# Reading an antibody interface on a fibronectin type-III domain-containing protein

The surface this antibody covers is a stretch of strands, rich in serine and threonine, and the neighboring loops, one of which carries acidic side chains. It belongs to a fibronectin type-III domain-containing protein from cartilaginous fish (Chondrichthyes), and the sequence shown may be just one domain. All structures and effects on binding described here come from computation, not experiment.

Target sequence: HCYLTRLLFLHPEPPDTPTNVQLSVTSSTSLTVTFEEPLCVNSAIVTRYKVEWSCHKDFTPLCGVIIMHNLSTLNCPITGLLTGKEYYIRVSAANMKGWGAPQASTPPFAAPSSE

Starting antibody Fv: VH: QVQLQESGPGLVAPSQSLSITCTVSGFSLTKHTVNWVRQPPGKGLEWLGMIRRSGRAFYNSALKSRLSISKDNSKSQVFLKMNSLHTDDTARYYCARGSGHSLDYWGQGTTVTVSS VL: DIVLTQSPASLSASVGETVTITCRASGNGPSPIAWYQQKQGKSPQLLVYYTNYLGDGVPSRFSGSGSGTQYSLKINSLQPDDFGSYYCQHTFVGYTFGGGTKLEIK

The prefixes H: and L: mark the antibody's heavy and light chains, and residues without a prefix belong to the target. Numbering runs sequentially along each chain and follows no antibody scheme. Each candidate is made from, and compared with, the best design so far, called the incumbent.

## H:Arg52Phe/L:Ser31Gly/L:Phe92Tyr

Is this candidate predicted to be affinity-enhancing, affinity-reducing or neutral? Strongly affinity-reducing. In the starting design, H:Arg52 in CDR-H2 lies against Glu37 and Leu74 and hydrogen-bonds to the backbone of Leu71 and Ser72. L:Ser31 in CDR-L1 hydrogen-bonds to Asn75, while L:Phe92 in CDR-L3 rests on Asn75 and Pro77. The candidate has no reliable placement on the target, and this comparison cannot divide the blame among its mutations.

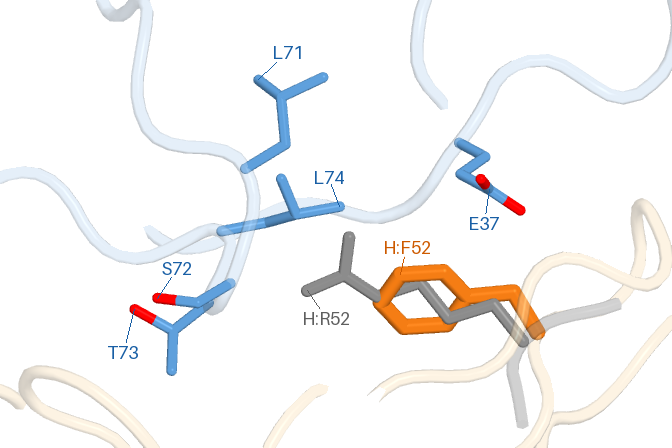
H:Arg52Phe near Glu37, Leu71, Ser72 and Leu74, with the old side chain gray, the new one orange and target residues blue. The close-ups each come from a single predicted structure, whose polar contacts are dashed; only those that persist from model to model count as bonds in the text.

## H:Arg53Gln

Suppose H:Arg53Gln were present: would the antibody be expected to bind more poorly? Yes, much more poorly. This CDR-H2 arginine forms a salt bridge with Glu36, hydrogen-bonds to Thr19 and the Glu37 backbone, and leans on Leu39. Glutamine is polar but shorter and uncharged, so it probably serves this acidic loop less well. No dependable bound structure emerges.

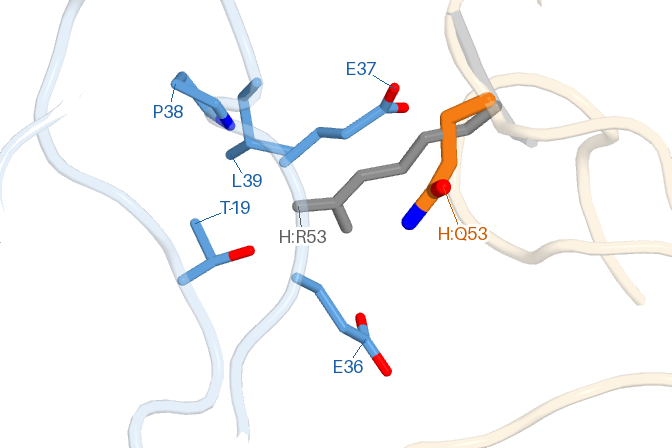
H:Arg53Gln laid onto the incumbent's pose, beside Thr19, Glu36, Glu37 and Leu39.

## H:Arg52Phe

What is the computed binding verdict on H:Arg52Phe alone? Very unfavorable: far weaker binding. Phenylalanine offers packing surface but cannot donate arginine's hydrogen bonds to the Leu71 and Ser72 backbone, which may be why its docking is uncertain. This mutation suffices to explain the first candidate's result, leaving its companions there unjudged.

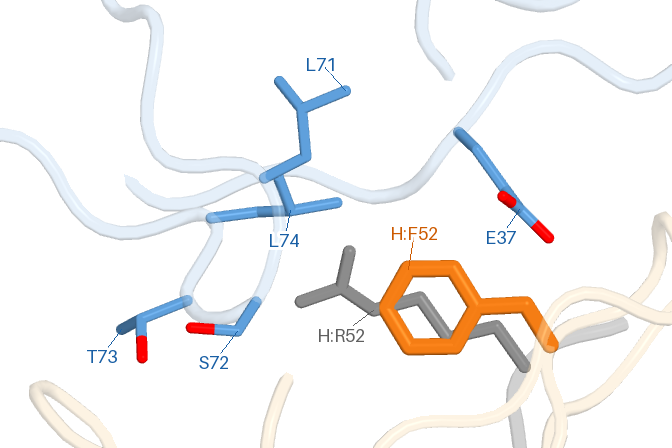
H:Arg52Phe with Glu37 and the target segment from Leu71 to Leu74.

## H:Arg52Phe/H:Phe58Tyr/L:Pro32Leu

What does this combination do to predicted affinity? It lowers it sharply. Besides removing H:Arg52, it alters H:Phe58, which covers Leu71 and Ser72 from CDR-H2, and L:Pro32, which sits on Ser24, Thr32 and Thr34 from CDR-L1. The modelled complex is unreliable, but H:Arg52Phe does that by itself, so little is learned about the other mutations.

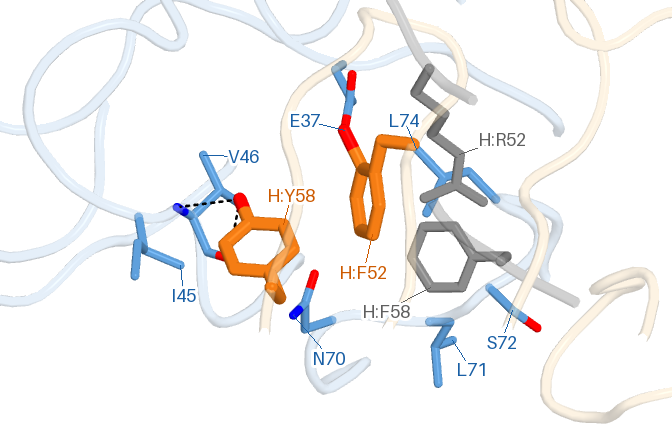
H:Arg52Phe/H:Phe58Tyr among Glu37, Val46, Leu71, Ser72 and Leu74.

## H:Phe58Trp

How should H:Phe58Trp be classed for its expected effect on affinity? As markedly affinity-reducing. Tryptophan keeps an aromatic face for Leu71 and Ser72, yet the antibody no longer settles into a credible position. The larger ring may fit badly beside the loop that H:Arg52 also holds, though no clash can be confirmed.

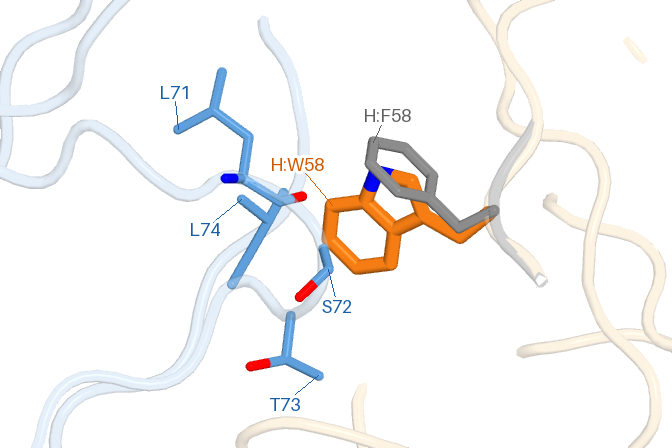
H:Phe58Trp overlaid on the incumbent's pose, next to Leu71, Ser72, Thr73 and Leu74.

## L:Tyr50Phe

Would L:Tyr50Phe make the antibody a poorer binder in the prediction? Yes, a far poorer one. L:Tyr50 in CDR-L2 lies across Gln22 and Thr34 and hydrogen-bonds to Thr34. Phenylalanine keeps the ring without the hydroxyl. It is tempting to blame the missing bond, but there is no trustworthy structure in which to check that.

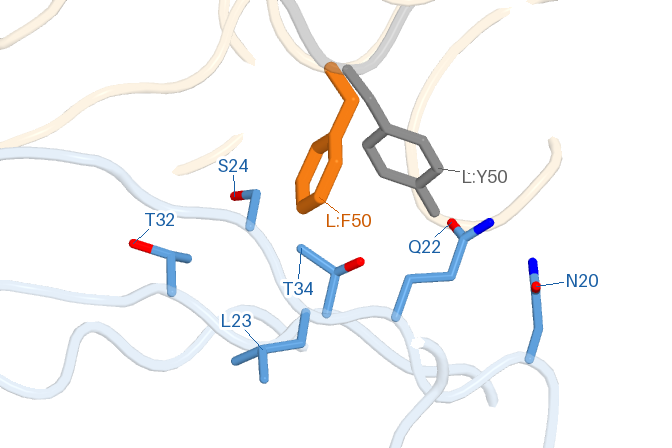
L:Tyr50Phe close to Gln22, Ser24, Thr32 and Thr34.

## L:Tyr50Ile

What is the modelled verdict on L:Tyr50Ile? Indifferent: no real change in binding. The antibody shifts, and isoleucine meets Ser24 and Thr32 in place of Gln22 and Thr34. H:Met50 now touches Ser72, L:Tyr53 touches Ser24, and the H:Gly100 backbone trades its bond to Glu36 for one to Asn75. The H:Arg53 salt bridge and the bond from H:His101 to the Phe35 backbone disappear.

Gains and losses apparently balance. Since isoleucine also lacks a hydroxyl, that group cannot be indispensable, and the contacts leave phenylalanine's poor showing unexplained. The starting design remains the incumbent.

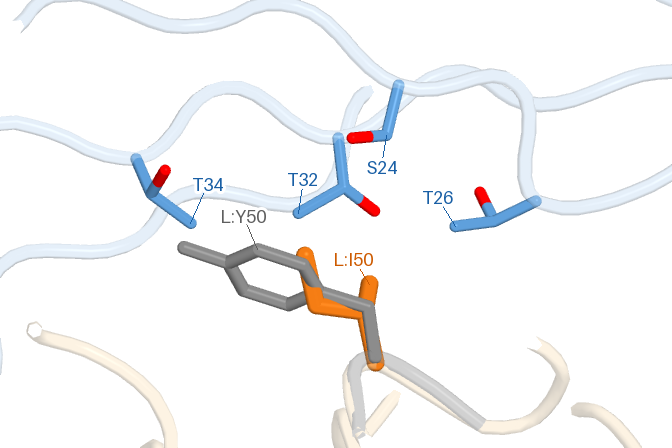
L:Tyr50Ile near Ser24, Thr26, Thr32 and Thr34, with the old binder laid onto the new pose.

## H:Arg53Asn/H:Phe58Gly/L:Tyr95His

How is affinity expected to respond to these mutations? It falls steeply. Asparagine cannot form the salt bridge to Glu36, and glycine removes the ring over Leu71 and Ser72. L:Tyr95 in CDR-L3 only grazes Ser72 and Thr73 to begin with. The heavy-chain losses seem the likelier reasons that no convincing complex forms, but none of the mutations is isolated.

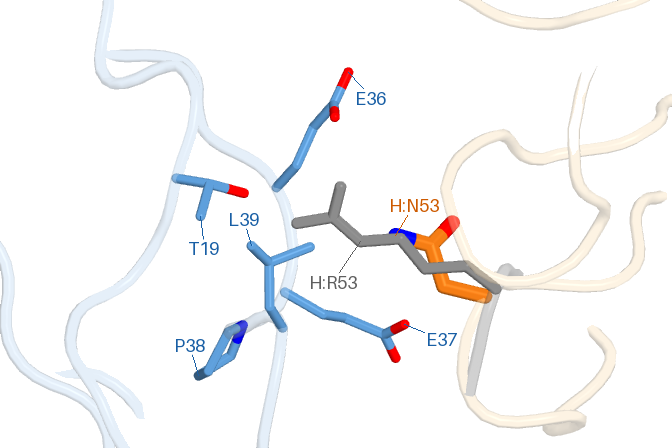
H:Arg53Asn superimposed on the incumbent's pose, near Thr19, Glu36, Glu37 and Leu39.

## H:Arg52Thr/H:Phe58Tyr/L:Thr91Gln

Does the prediction class this candidate as enhancing, reducing or neutral for affinity? Heavily reducing. Threonine is probably too short to reach the backbone that H:Arg52 binds. Tyrosine adds a hydroxyl to the ring by Leu71 and Ser72, and glutamine replaces a CDR-L3 threonine that hydrogen-bonds to Asn75. The binding mode is unresolved, and any of these could contribute.

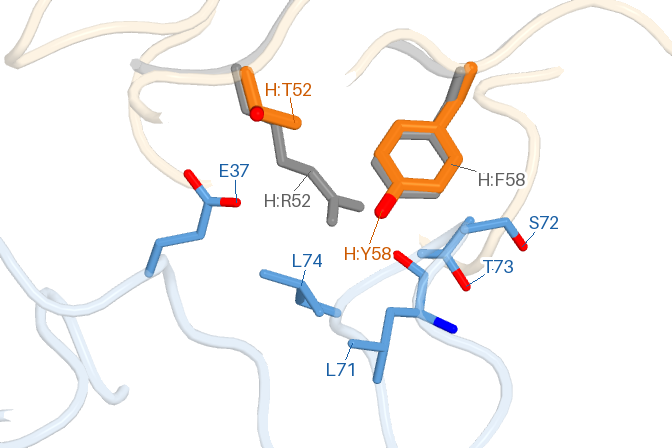
H:Arg52Thr/H:Phe58Tyr placed on the incumbent's pose, with Glu37, Leu71, Ser72 and Leu74.

## L:Tyr53Arg/L:Phe92Gly/L:Gly94Glu

With these mutations present, would predicted binding be poorer? No, it would be better. L:Tyr53 in CDR-L2 has no steady target contact, whereas arginine hydrogen-bonds to Gln22. L:Gly92 gives up the ring's packing on Asn75 and Pro77 but makes a backbone hydrogen bond to Thr73. Position L:94 in CDR-L3 makes no lasting contact as either glycine or glutamate.

The new bonds plausibly outweigh the costs, which also include the bonds from H:His101 to the Leu74 backbone and from L:Thr91 to Asn75. Credit belongs to the set, which is carried forward in the new incumbent.

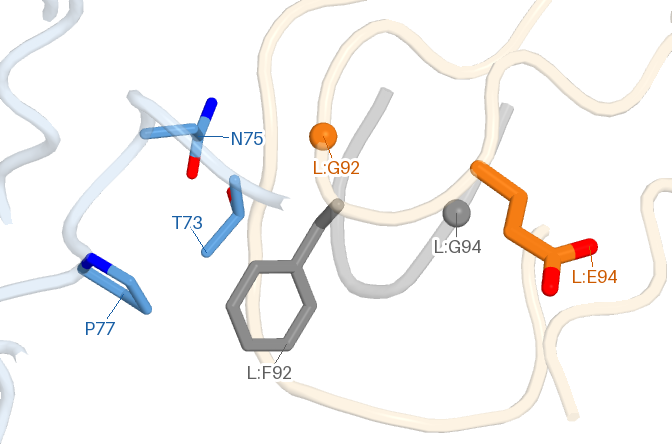
L:Phe92Gly/L:Gly94Glu with Thr73, Asn75 and Pro77.

## H:Ser54Ala

What is the computed verdict on H:Ser54Ala? Unfavorable: weaker binding. This CDR-H2 serine hydrogen-bonds to Glu37 through its side chain and its backbone, while alanine merely brushes the glutamate. Neighboring H:Arg53 also loses its contact with Leu39. The hydroxyl thus seems to help seat the antibody loop against the acidic patch.

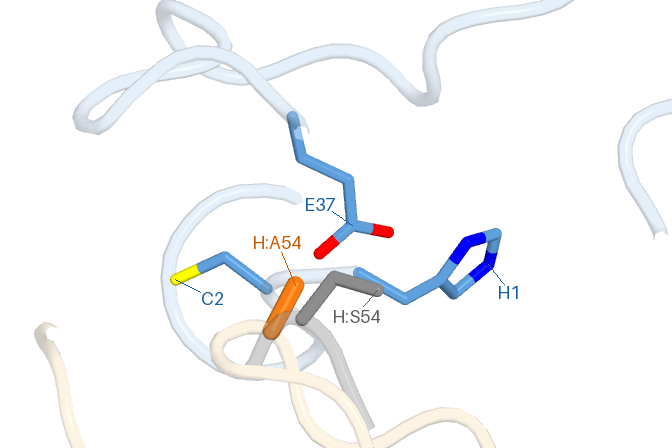
H:Ser54Ala with His1, Cys2 and Glu37.

## H:Arg53Gly/H:Phe58Tyr/L:Pro30Ala

What happens to modelled affinity in this candidate? It drops greatly. Glycine removes the side chain that pairs with Glu36 and reaches the Glu37 backbone and Leu39. The ring over Leu71 and Ser72 is altered, as is the CDR-L1 proline that touches Thr26 and bonds through its backbone to Thr32. No firm placement results. Losing H:Arg53 is a reasonable suspect, given H:Arg53Gln, but the other mutations may share the blame.

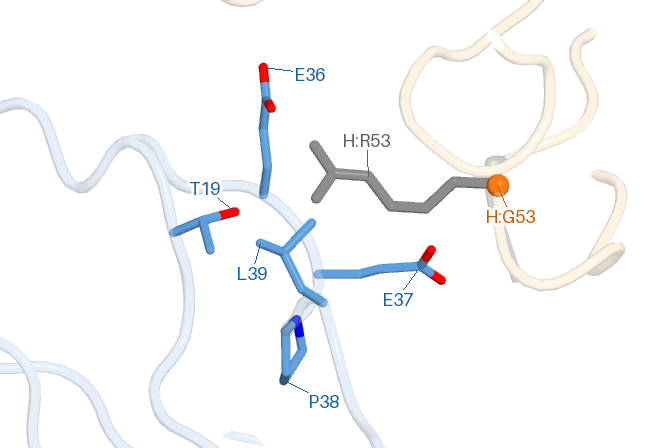
H:Arg53Gly laid over the incumbent's pose, facing Thr19, Glu36, Glu37 and Leu39.

## L:Pro32Leu

Is L:Pro32Leu alone predicted to enhance affinity, reduce it or leave it be? It enhances it. In the incumbent, proline packs only against Thr32, while leucine spreads over Ser24, Thr26 and Thr32. L:Pro30 gains contact with Pro77 and Thr79, and L:Arg53 gains a hydrogen bond to Ser24.

Fuller coverage of these small strand residues appears to repay the loss of hydrogen bonds from the L:Pro30 backbone to Thr32 and from L:Ser31 to Asn75. The mutation joins the incumbent, although it earlier appeared in a poor candidate alongside H:Arg52Phe.

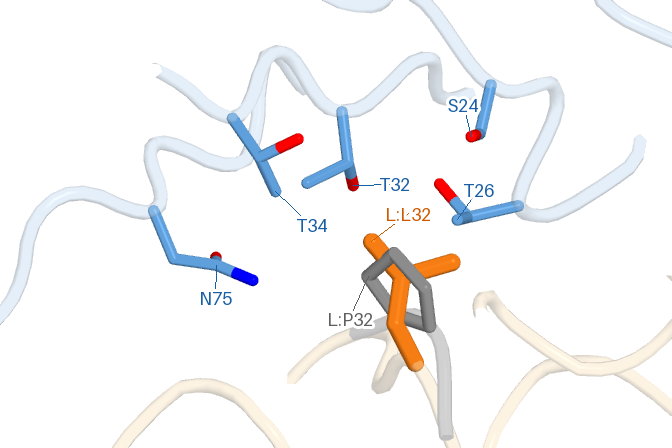
L:Pro32Leu over Ser24, Thr26, Thr32 and Thr34.

## L:Pro30Tyr

Suppose L:Pro30Tyr were added: would binding be expected to suffer? Yes, severely. Proline now nestles against Thr26, Pro77 and Thr79. Tyrosine is much bulkier and frees the backbone, so it may crowd this spot or reshape CDR-L1. The predicted complex is too uncertain to say which.

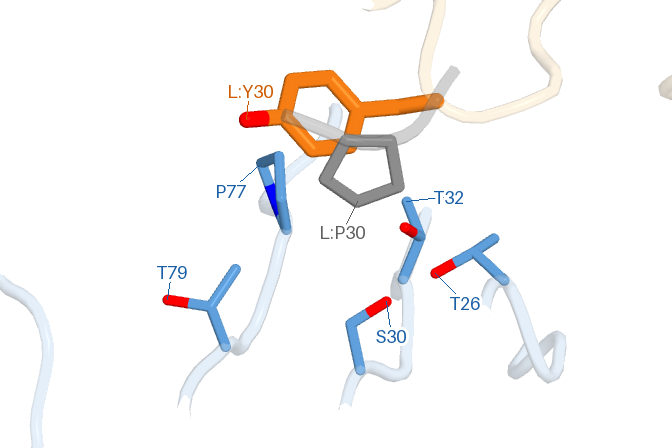
L:Pro30Tyr amid Thr26, Ser30, Thr32, Pro77 and Thr79.

## H:Gly100Ser

What verdict does the prediction give H:Gly100Ser? Favorable: stronger binding. This CDR-H3 position keeps its backbone hydrogen bond to Glu36, and the new hydroxyl adds one to Asn20. Serine seems small enough to reach a polar neighbor without disturbing the loop. The mutation is carried into the incumbent.

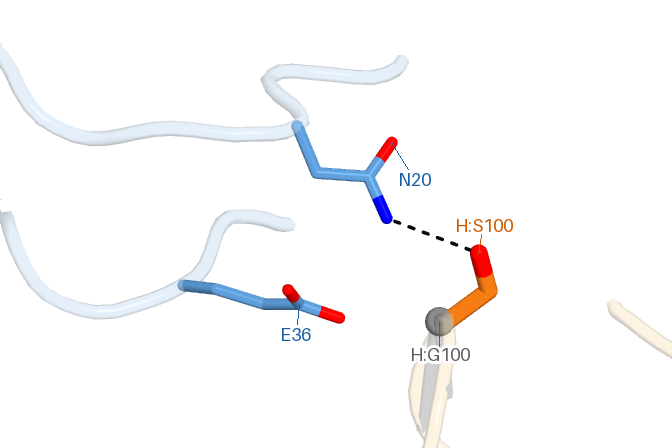
H:Gly100Ser beside Asn20 and Glu36.

## L:Arg53Gln

What does L:Arg53Gln do to computed affinity? It lowers it substantially. By now this light-chain arginine hydrogen-bonds to Gln22, Ser24 and the Leu23 backbone. Glutamine is shorter and has fewer donor groups, so it probably cannot span that stretch of strand, and the candidate finds no secure position. The incumbent keeps its arginine.

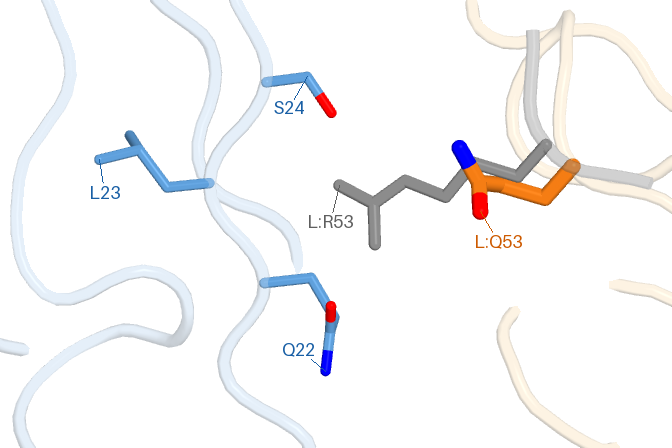
L:Arg53Gln alongside Gln22, Leu23 and Ser24.

## What this target wants from a binder

The best design overall carries H:Gly100Ser/L:Pro32Leu/L:Tyr53Arg/L:Phe92Gly/L:Gly94Glu. It is predicted to bind far better than the starting antibody, with a confidently modelled interface.

Final sequence: VH: QVQLQESGPGLVAPSQSLSITCTVSGFSLTKHTVNWVRQPPGKGLEWLGMIRRSGRAFYNSALKSRLSISKDNSKSQVFLKMNSLHTDDTARYYCARGSSHSLDYWGQGTTVTVSS VL: DIVLTQSPASLSASVGETVTITCRASGNGPSLIAWYQQKQGKSPQLLVYYTNRLGDGVPSRFSGSGSGTQYSLKINSLQPDDFGSYYCQHTGVEYTFGGGTKLEIK

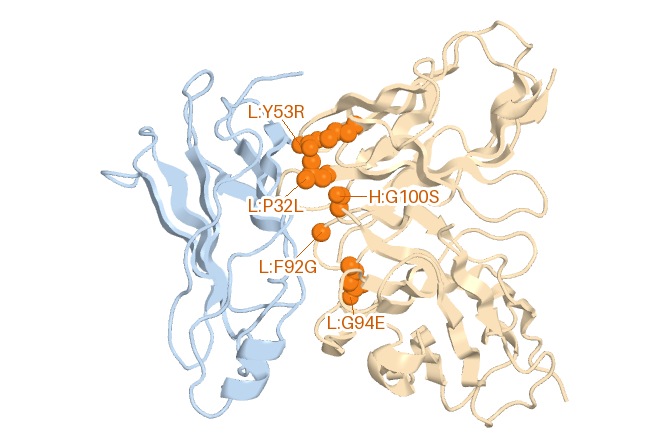
The whole final complex, with the target pale blue, the binder pale orange and side chains that differ from the start as orange spheres.

On the target's loops, the predictions favor long hydrogen-bond donors: H:Arg52 for the Leu71 and Ser72 backbone, and positively charged H:Arg53 for Glu36. Small hydroxyl side chains suit H:54, facing Glu37, and H:100, facing Asn20. H:Phe58 supplies a modest aromatic cover for Leu71 and Ser72. H:His101 also lies against Thr34 and Leu74, though it is never varied.

On the strands, they favor arginine at L:53 to bond along Gln22 to Ser24, leucine at L:32 to cover Ser24, Thr26 and Thr32, and compact proline at L:30. Tyrosine suits L:50, where isoleucine does about as well in a shifted pose. The separate worth of L:Gly92 and L:Glu94 is unknown.

The predictions argue against replacing the arginines at H:52, H:53 and L:53, placing larger rings at H:58 or L:30, and removing just the hydroxyl from H:Ser54 or L:Tyr50.